Q: The target is a DUF6392 family protein from Pseudomonas, possibly a single domain of it: MHTKTIETLTRALGHTYTELTTKGEIPKLPLQPLLKGSDNEDLIMSPAIGVEMWFDTEELKLQQIIISLLPTDEGISIYTGTLPEPFSQITDQAKARSVLGEPHQSLSERVIPGSGGKIFGGWDGYYLDQSKQRRVGFRYTKEKAVCAIGFKLTGKSFI

The starting binder is a nanobody, numbered sequentially along its chain: DVQLVESGGGLVQPGGSLRLSCAASGRTIRYYTMGWFRQAPGKEREFVVAINYDGDTDDAVSLEGRFTISRDNAKNTVYLQINSLRPEDTAVYYCASISADRSRFGPFFGDYDYWGQGTLVTVSS

Backbone model:
Amino acid sequence: MHTKTIETLTRALGHTYTELTTKGEIPKLPLQPLLKGSDNEDLIMSPAIGVEMWFDTEELKLQQIIISLLPTDEGISIYTGTLPEPFSQITDQAKARSVLGEPHQSLSERVIPGSGGKIFGGWDGYYLDQSKQRRVGFRYTKEKAVCAIGFKLTGKSFI
Amino acid sequence: DVQLVESGGGLVQPGGSLRLSCAASGRTIRYYTMGWFRQAPGKEREFVVAINYDGDTDDAVSLEGRFTISRDNAKNTVYLQINSLRPEDTAVYYCASISADRSRFGPFFGDYDYWGQGTLVTVSS
Repeated sequence: MHTKTIETLTRALGHTYTELTTKGEIPKLPLQPLLKGSDNEDLIMSPAIGVEMWFDTEELKLQQIIISLLPTDEGISIYTGTLPEPFSQITDQAKARSVLGEPHQSLSERVIPGSGGKIFGGWDGYYLDQSKQRRVGFRYTKEKAVCAIGFKLTGKSFI
Repeated sequence: DVQLVESGGGLVQPGGSLRLSCAASGRTIRYYTMGWFRQAPGKEREFVVAINYDGDTDDAVSLEGRFTISRDNAKNTVYLQINSLRPEDTAVYYCASISADRSRFGPFFGDYDYWGQGTLVTVSS
């Protein structure tokens, strides 16, 4: 996936699957739930290996884009393409905070409930613009390496 | 949208037991991770216990296994069994939910989407 395509996808947040496919901004791939047969709130497509696009079921609006960079779980596909600046420089938490400053939102390291003891290494979030409508998040391993980058709409969140 | 309503709170004596209920509506909880949180006066809300859609559970280690979550998908309801109640368990208890798809790293991310209004448990000192 081309660097400019990732930048274009972040601007697509909040737009519908029909709008995006009609304009040719994303491929016309089937949307499917993660759990087959589920009546969940999200439908997912993968436009490239290691890239997920999540749409809500009510309006088919793009809610988040997840780019997986390290194999933290079995069966996780890894994105090996290029990232736009400044994300190409950000390989760990120290780098993220050096380049982007103090996070606007943050989660600390903890054991993931229901996971059999897997460690969530923390998460740092930054608003992408002054409107605070979109954010980027960096998920860390226990060693503080960036294992995923997420682009999502600012929505309901636990505070 | 999922709406959550807790019930079953009240005044109990130390060493007693209590069962809280969380009735869900709007969507079936079949494909949701469900969790219980609590907030004591003057303290931050803290995680108590969670149950995945497939029945796996995890609880806060500091609670020494005194808190057990269960789910009844046919009644669209989640339960919290609290045993050996202590005065420090006095808190407002909240039910929360997040879809299984969104909770792929577990429910502890603070990204639970839906919250109840809470039910007060008071343990007499």

Where does it sit?

A: On a set of strands and their flanking loops, including an acidic stretch at target D39 to D42 and a glycine-rich loop around target P113. All structures and outcomes here are computed predictions, and real binding may differ. Each trial mutates the reference, the best binder so far.

Q: The first trial is D58A with R104K. In CDR2, D58 touches target P113 and hydrogen-bonds to the G114 backbone; in CDR3, R104 forms a salt bridge with target E52. What is the verdict?

A: Unfavourable; predicted binding goes down. No reliable pose emerges, so the cause is unclear, though keeping the positive charge is not enough here.

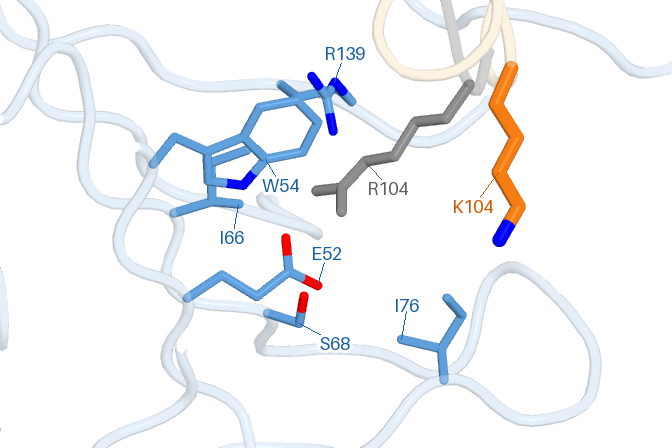
R104K overlaid on the earlier pose near target E52 and W54, with the old side chain gray, the new orange and target residues blue. Here and below, any dashes link polar atoms that lie close in one sampled model; the discussion ignores those that don't recur across predictions.

Q: F105M and P107D change CDR3 residues that graze the target, at I112 and R139 and at P113 respectively. Gain or loss?

A: A predicted loss, with no dependable pose. These rings may help shape the loop despite touching little.

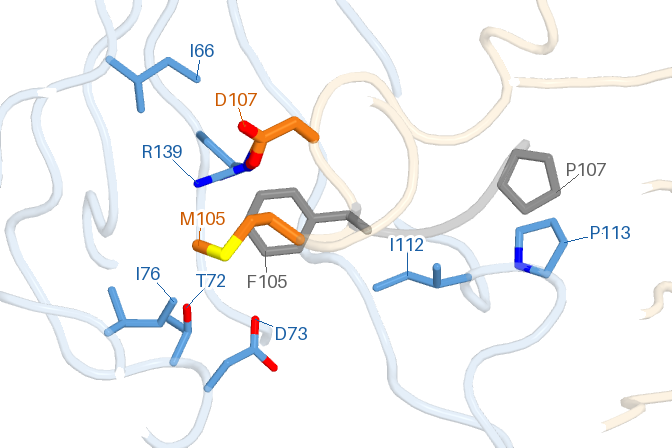
F105M and P107D near target I112, P113 and R139.

Q: Next come R27T and F108W. In CDR1, R27 hydrogen-bonds to the target's D39 backbone and touches E41; in CDR3, F108 rests on target R110 and P113. Is this a downgrade?

A: Yes, a predicted downgrade. Placement is uncertain, but threonine may fall short of the acidic loop.

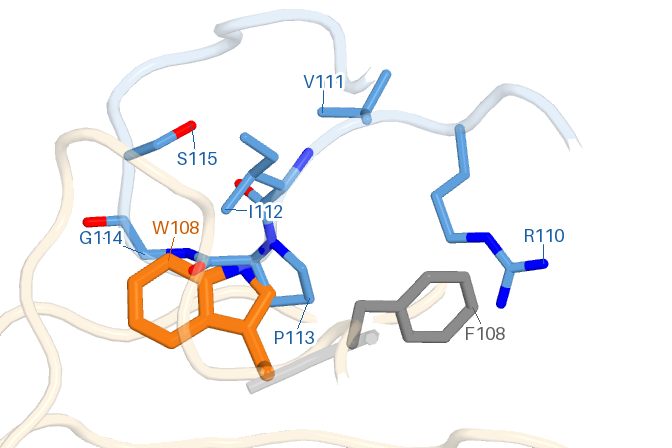
F108W overlaid near target R110 and P113.

Q: D58N revisits the contact with target G114, while R102G removes CDR3 salt bridges to target E41 and D42. Which way does affinity move?

A: Downward, in the prediction. The pose is unresolved; losing a positive charge opposite two acids is a plausible cause.

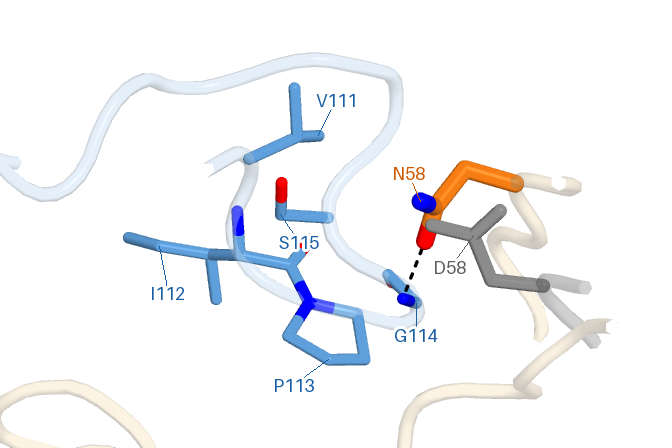
D58N beside target P113 and G114.

Q: What is the verdict on R27N with R104Y, replacing the arginines that reach target D39 and E52?

A: Unfavourable; modelled binding falls. New contacts are uncertain, but two fewer positive charges may suit these acidic patches poorly.

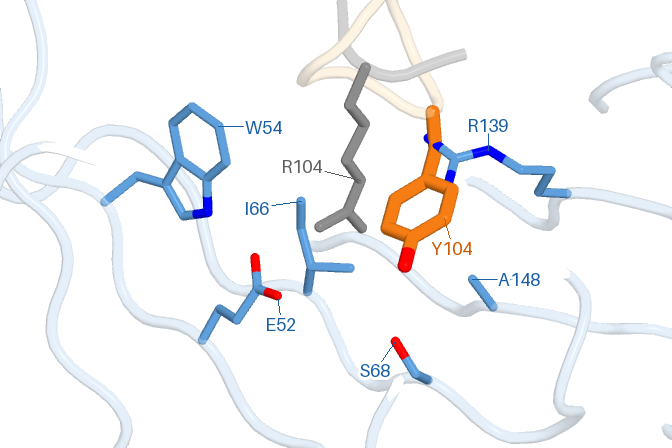
R104Y overlaid near target E52 and W54.

Q: R104Q neutralises the partner of target E52, and F108Y adds a hydroxyl to the ring on target P113. Gain or loss?

A: A computed loss, without a settled pose. Glutamine cannot form the salt bridge, which may contribute.

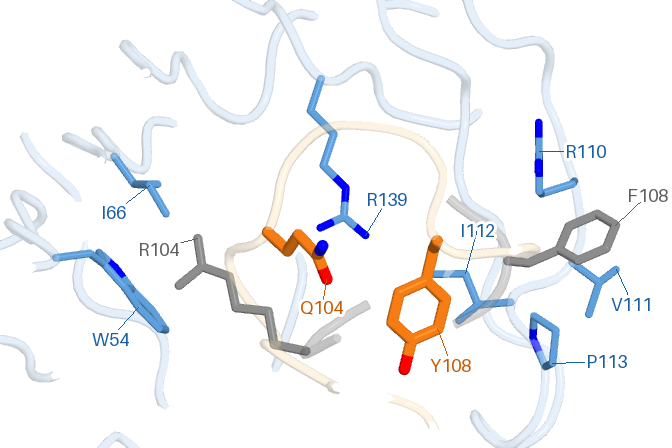
F108Y and R104Q near target W54, P113 and R139.

Q: Take N52T with G110N. Binder N52 hydrogen-bonds to the target's G114 backbone, and G110 in CDR3 pairs backbones with target F158. A downgrade?

A: Yes, as modelled, and the pose is doubtful. Threonine may lack the reach, or CDR3 may need glycine's flexibility there.

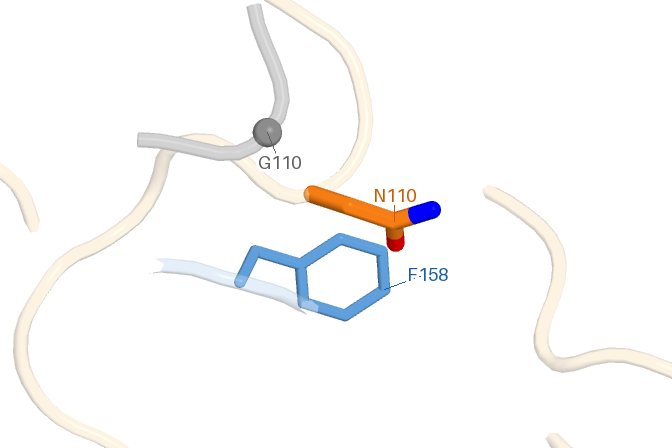
G110N overlaid beside target F158.

Q: R102Y and R104I replace the arginines paired with target E41, D42 and E52. Where does affinity go?

A: Predicted affinity goes down. No clear pose results, possibly because neither replacement offers charge pairing.

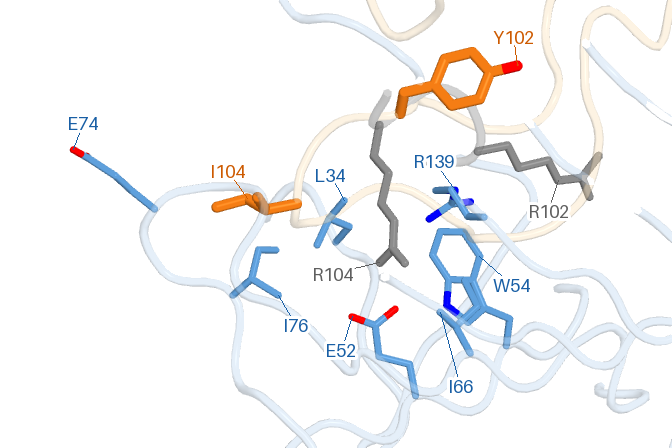
R104I and R102Y overlaid near target L34, E52 and W54.

Q: D58Y and F108L alter two residues lying against target P113. What is the verdict?

A: Unfavourable; binding is expected to weaken. The geometry is uncertain, though both could disturb the fit around that proline.

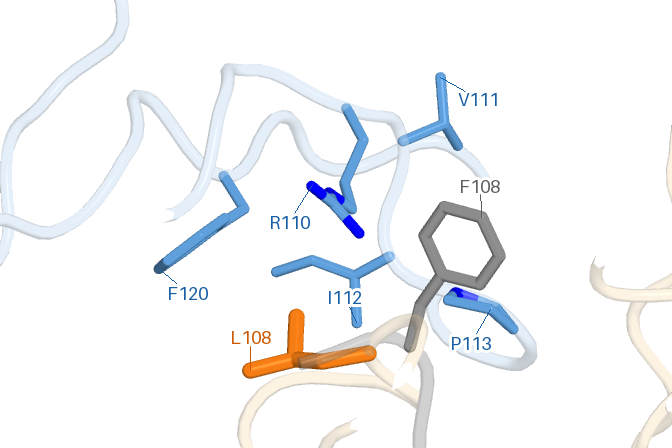
F108L overlaid near target R110 and P113.

Q: Consider Y31F with F105I. In CDR1, Y31 lies against target G37 and S38, while F105 skims target I112 and R139. Gain or loss?

A: Seemingly neither; the prediction is a wash, and the reference stays. Without a trustworthy pose, this only hints that the hydroxyl at 31 and ring at 105 are dispensable here.

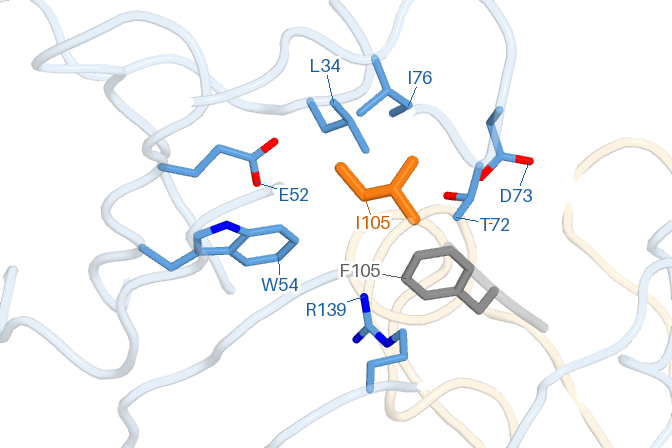
F105I overlaid near target W54, I76 and R139.

Q: F108S removes the ring on target R110 and P113, and F109Y changes a neighbour that brushes target L107. Is that a downgrade?

A: Yes, a computed downgrade. Contacts cannot be assigned, but serine probably gives up useful nonpolar surface.

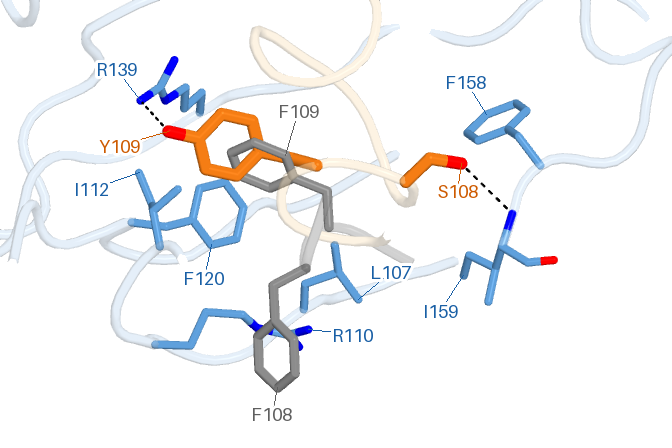
F109Y and F108S near target L107 and R110.

Q: R27Y replaces the arginine at target D39 and E41, and A100P a CDR3 alanine just touching target L35. Which way does affinity move?

A: Downward, as predicted, with no firm placement. Lost charge or a constrained backbone could be responsible.

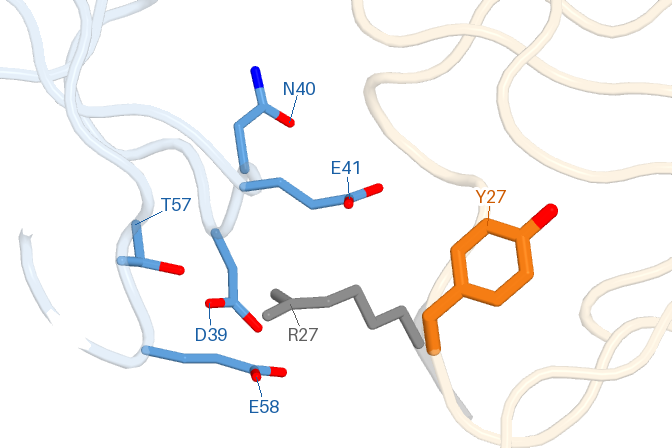
R27Y overlaid near target D39 and E41.

Q: R27N changes that arginine again, now with D111T, where CDR3 grazes target F158. What is the verdict?

A: Unfavourable; predicted binding drops and the pose is unsettled. Every pair replacing R27 has fared worse, suggesting it matters, although none isolates it.

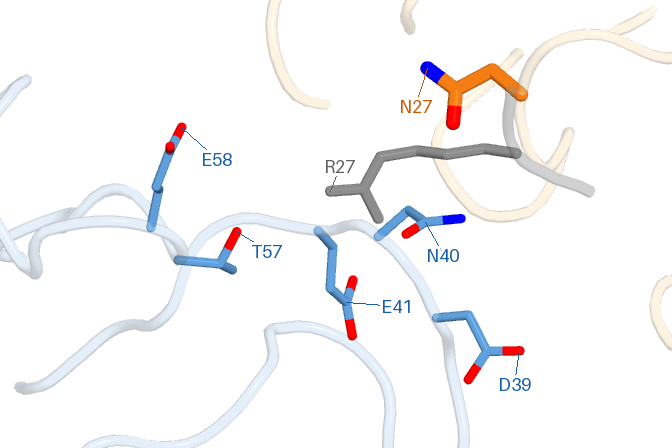
R27N beside target D39, N40 and E41.

Q: R102Y removes the bridges to target E41 and D42, and P107A changes a light contact with target P113. Gain or loss?

A: A modelled loss. There is no reliable pose, but the missing charge is again a reasonable suspect.

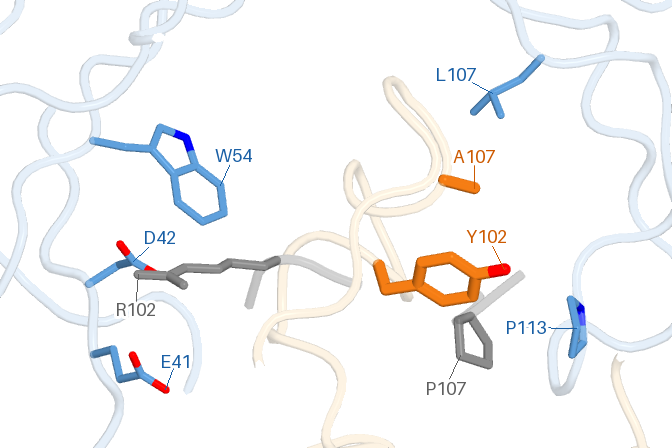
R102Y and P107A overlaid near target E41, D42 and P113.

Q: D111Y enlarges the residue grazing target F158, and Y114D replaces a CDR3 tyrosine that touches and hydrogen-bonds to target E41. A downgrade?

A: Yes, an expected downgrade. Placement is unclear, but the new aspartate could repel that glutamate.

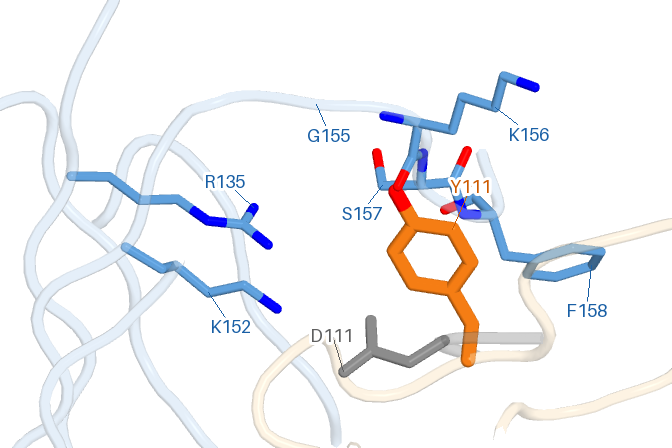
D111Y overlaid near target K152 and F158.

Q: D54K in CDR2 and Y112F in CDR3 change residues with no consistent target contact. Where does affinity go?

A: Upward, in the prediction, making this the reference. Binder K54 still lacks a steady partner, but F112 now rests on target P113. Elsewhere, binder D58 hydrogen-bonds to the target's G117 backbone, the F105 backbone bonds to target R139, and F108 meets target I149. Dropping the hydroxyl may let the ring settle against proline, though the charge reversal could also help.

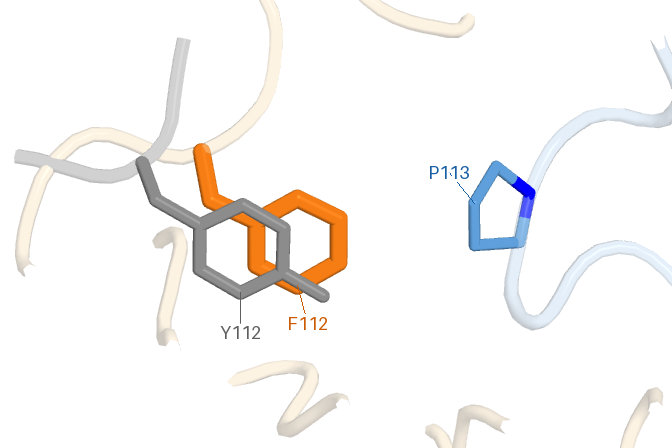
Y112F beside target P113.

Q: On that reference come S103L and P107I, both in CDR3. S103 brushes target I112, and P107 now lies against target L107 and F120. What is the verdict?

A: Favourable; predicted binding goes up, and both carry forward. L103 only grazes target I112 and P113, while I107 meets target I66. Binder R102 gains contact with target E41, but three contacts go: N52 against target G114, D58 with target G117, and F109 against target R135. Branched, nonpolar isoleucine may suit the strand surface, though neither mutation is tested alone.

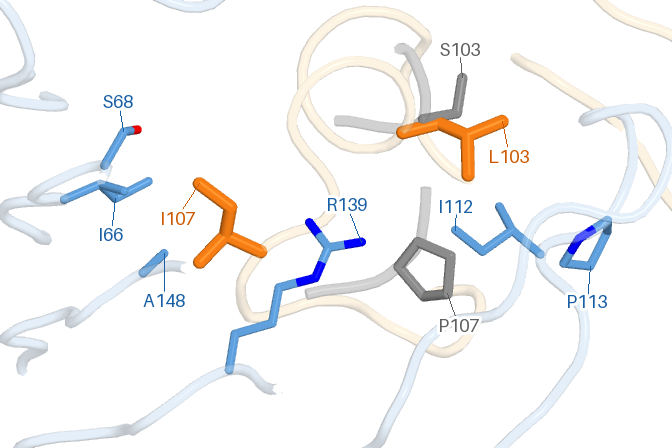
P107I and S103L near target I66, I112 and P113, with the old binder laid onto the new pose.

Q: Now take D58N with G106D. D58 touches target G114 and hydrogen-bonds to the backbones of G114, S115 and G116; G106 in CDR3 scarcely reaches target R139. Gain or loss?

A: A large predicted gain, giving a new reference. N58 lies against target V111 and P113 and keeps the bonds to G114 and S115. D106 forms a salt bridge with target K152 and hydrogen-bonds to Q64 and, through its own backbone, R139. Binder D1, R27 and Y31 gain contacts with target E41, N40 and G37 respectively, while binder Y32 and R102 lose theirs with E41.

Aspartate plausibly helps by reaching polar partners that glycine cannot, but the credit cannot be divided. D58N also appears in the earlier losing pair with R102G, so a poor pair need not condemn both members.

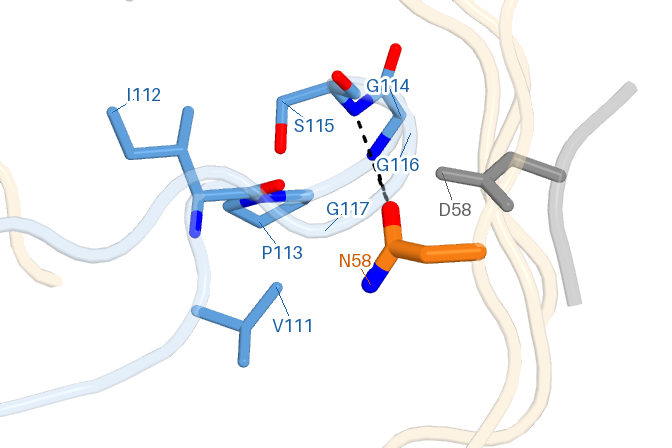
D58N beside target V111, P113, G114 and S115.

Q: Which design is best overall?

A: The one carrying D54K, D58N, S103L, G106D, P107I and Y112F. It has a confidently modelled interface and is predicted to bind far better than the start: DVQLVESGGGLVQPGGSLRLSCAASGRTIRYYTMGWFRQAPGKEREFVVAINYKGDTNDAVSLEGRFTISRDNAKNTVYLQINSLRPEDTAVYYCASISADRLRFDIFFGDFDYWGQGTLVTVSS

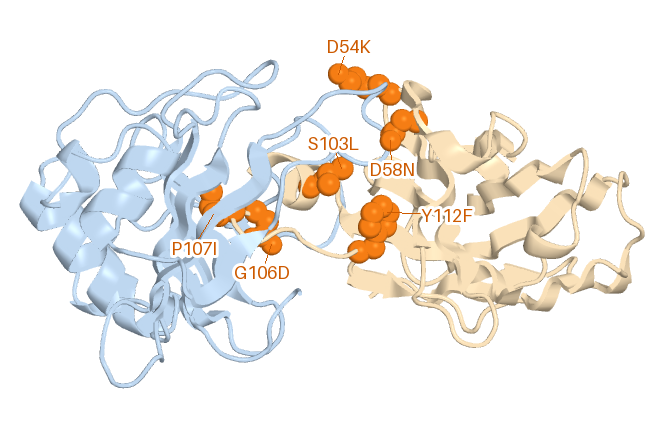
The final complex, target pale blue and binder pale orange, with side chains that differ from the start as orange spheres.

Q: What does this target want from a binder?

A: The predictions favour a nonpolar CDR3 centre on the strands: binder F105 on target W54 and nearby L34 and I76, I107 on target I66 and A148 to G150, and F108 on target W123 and R135. Binder F109 and F112 cover target P113, while the amides of binder N52 and N58 hydrogen-bond to that loop's backbone.

Around this they favour locally matched charges. In the final model, binder R27, R102 and R104 pair with target E41, D42 and D73 respectively, the last replacing E52. Binder D106 pairs with target K152, and Y114 hydrogen-bonds to target E41.

They disfavour removing those arginines, replacing F108 or putting an acid at binder position 114. Since all mutations come in pairs, and those losses arise on the starting design, each single-position lesson remains an inference.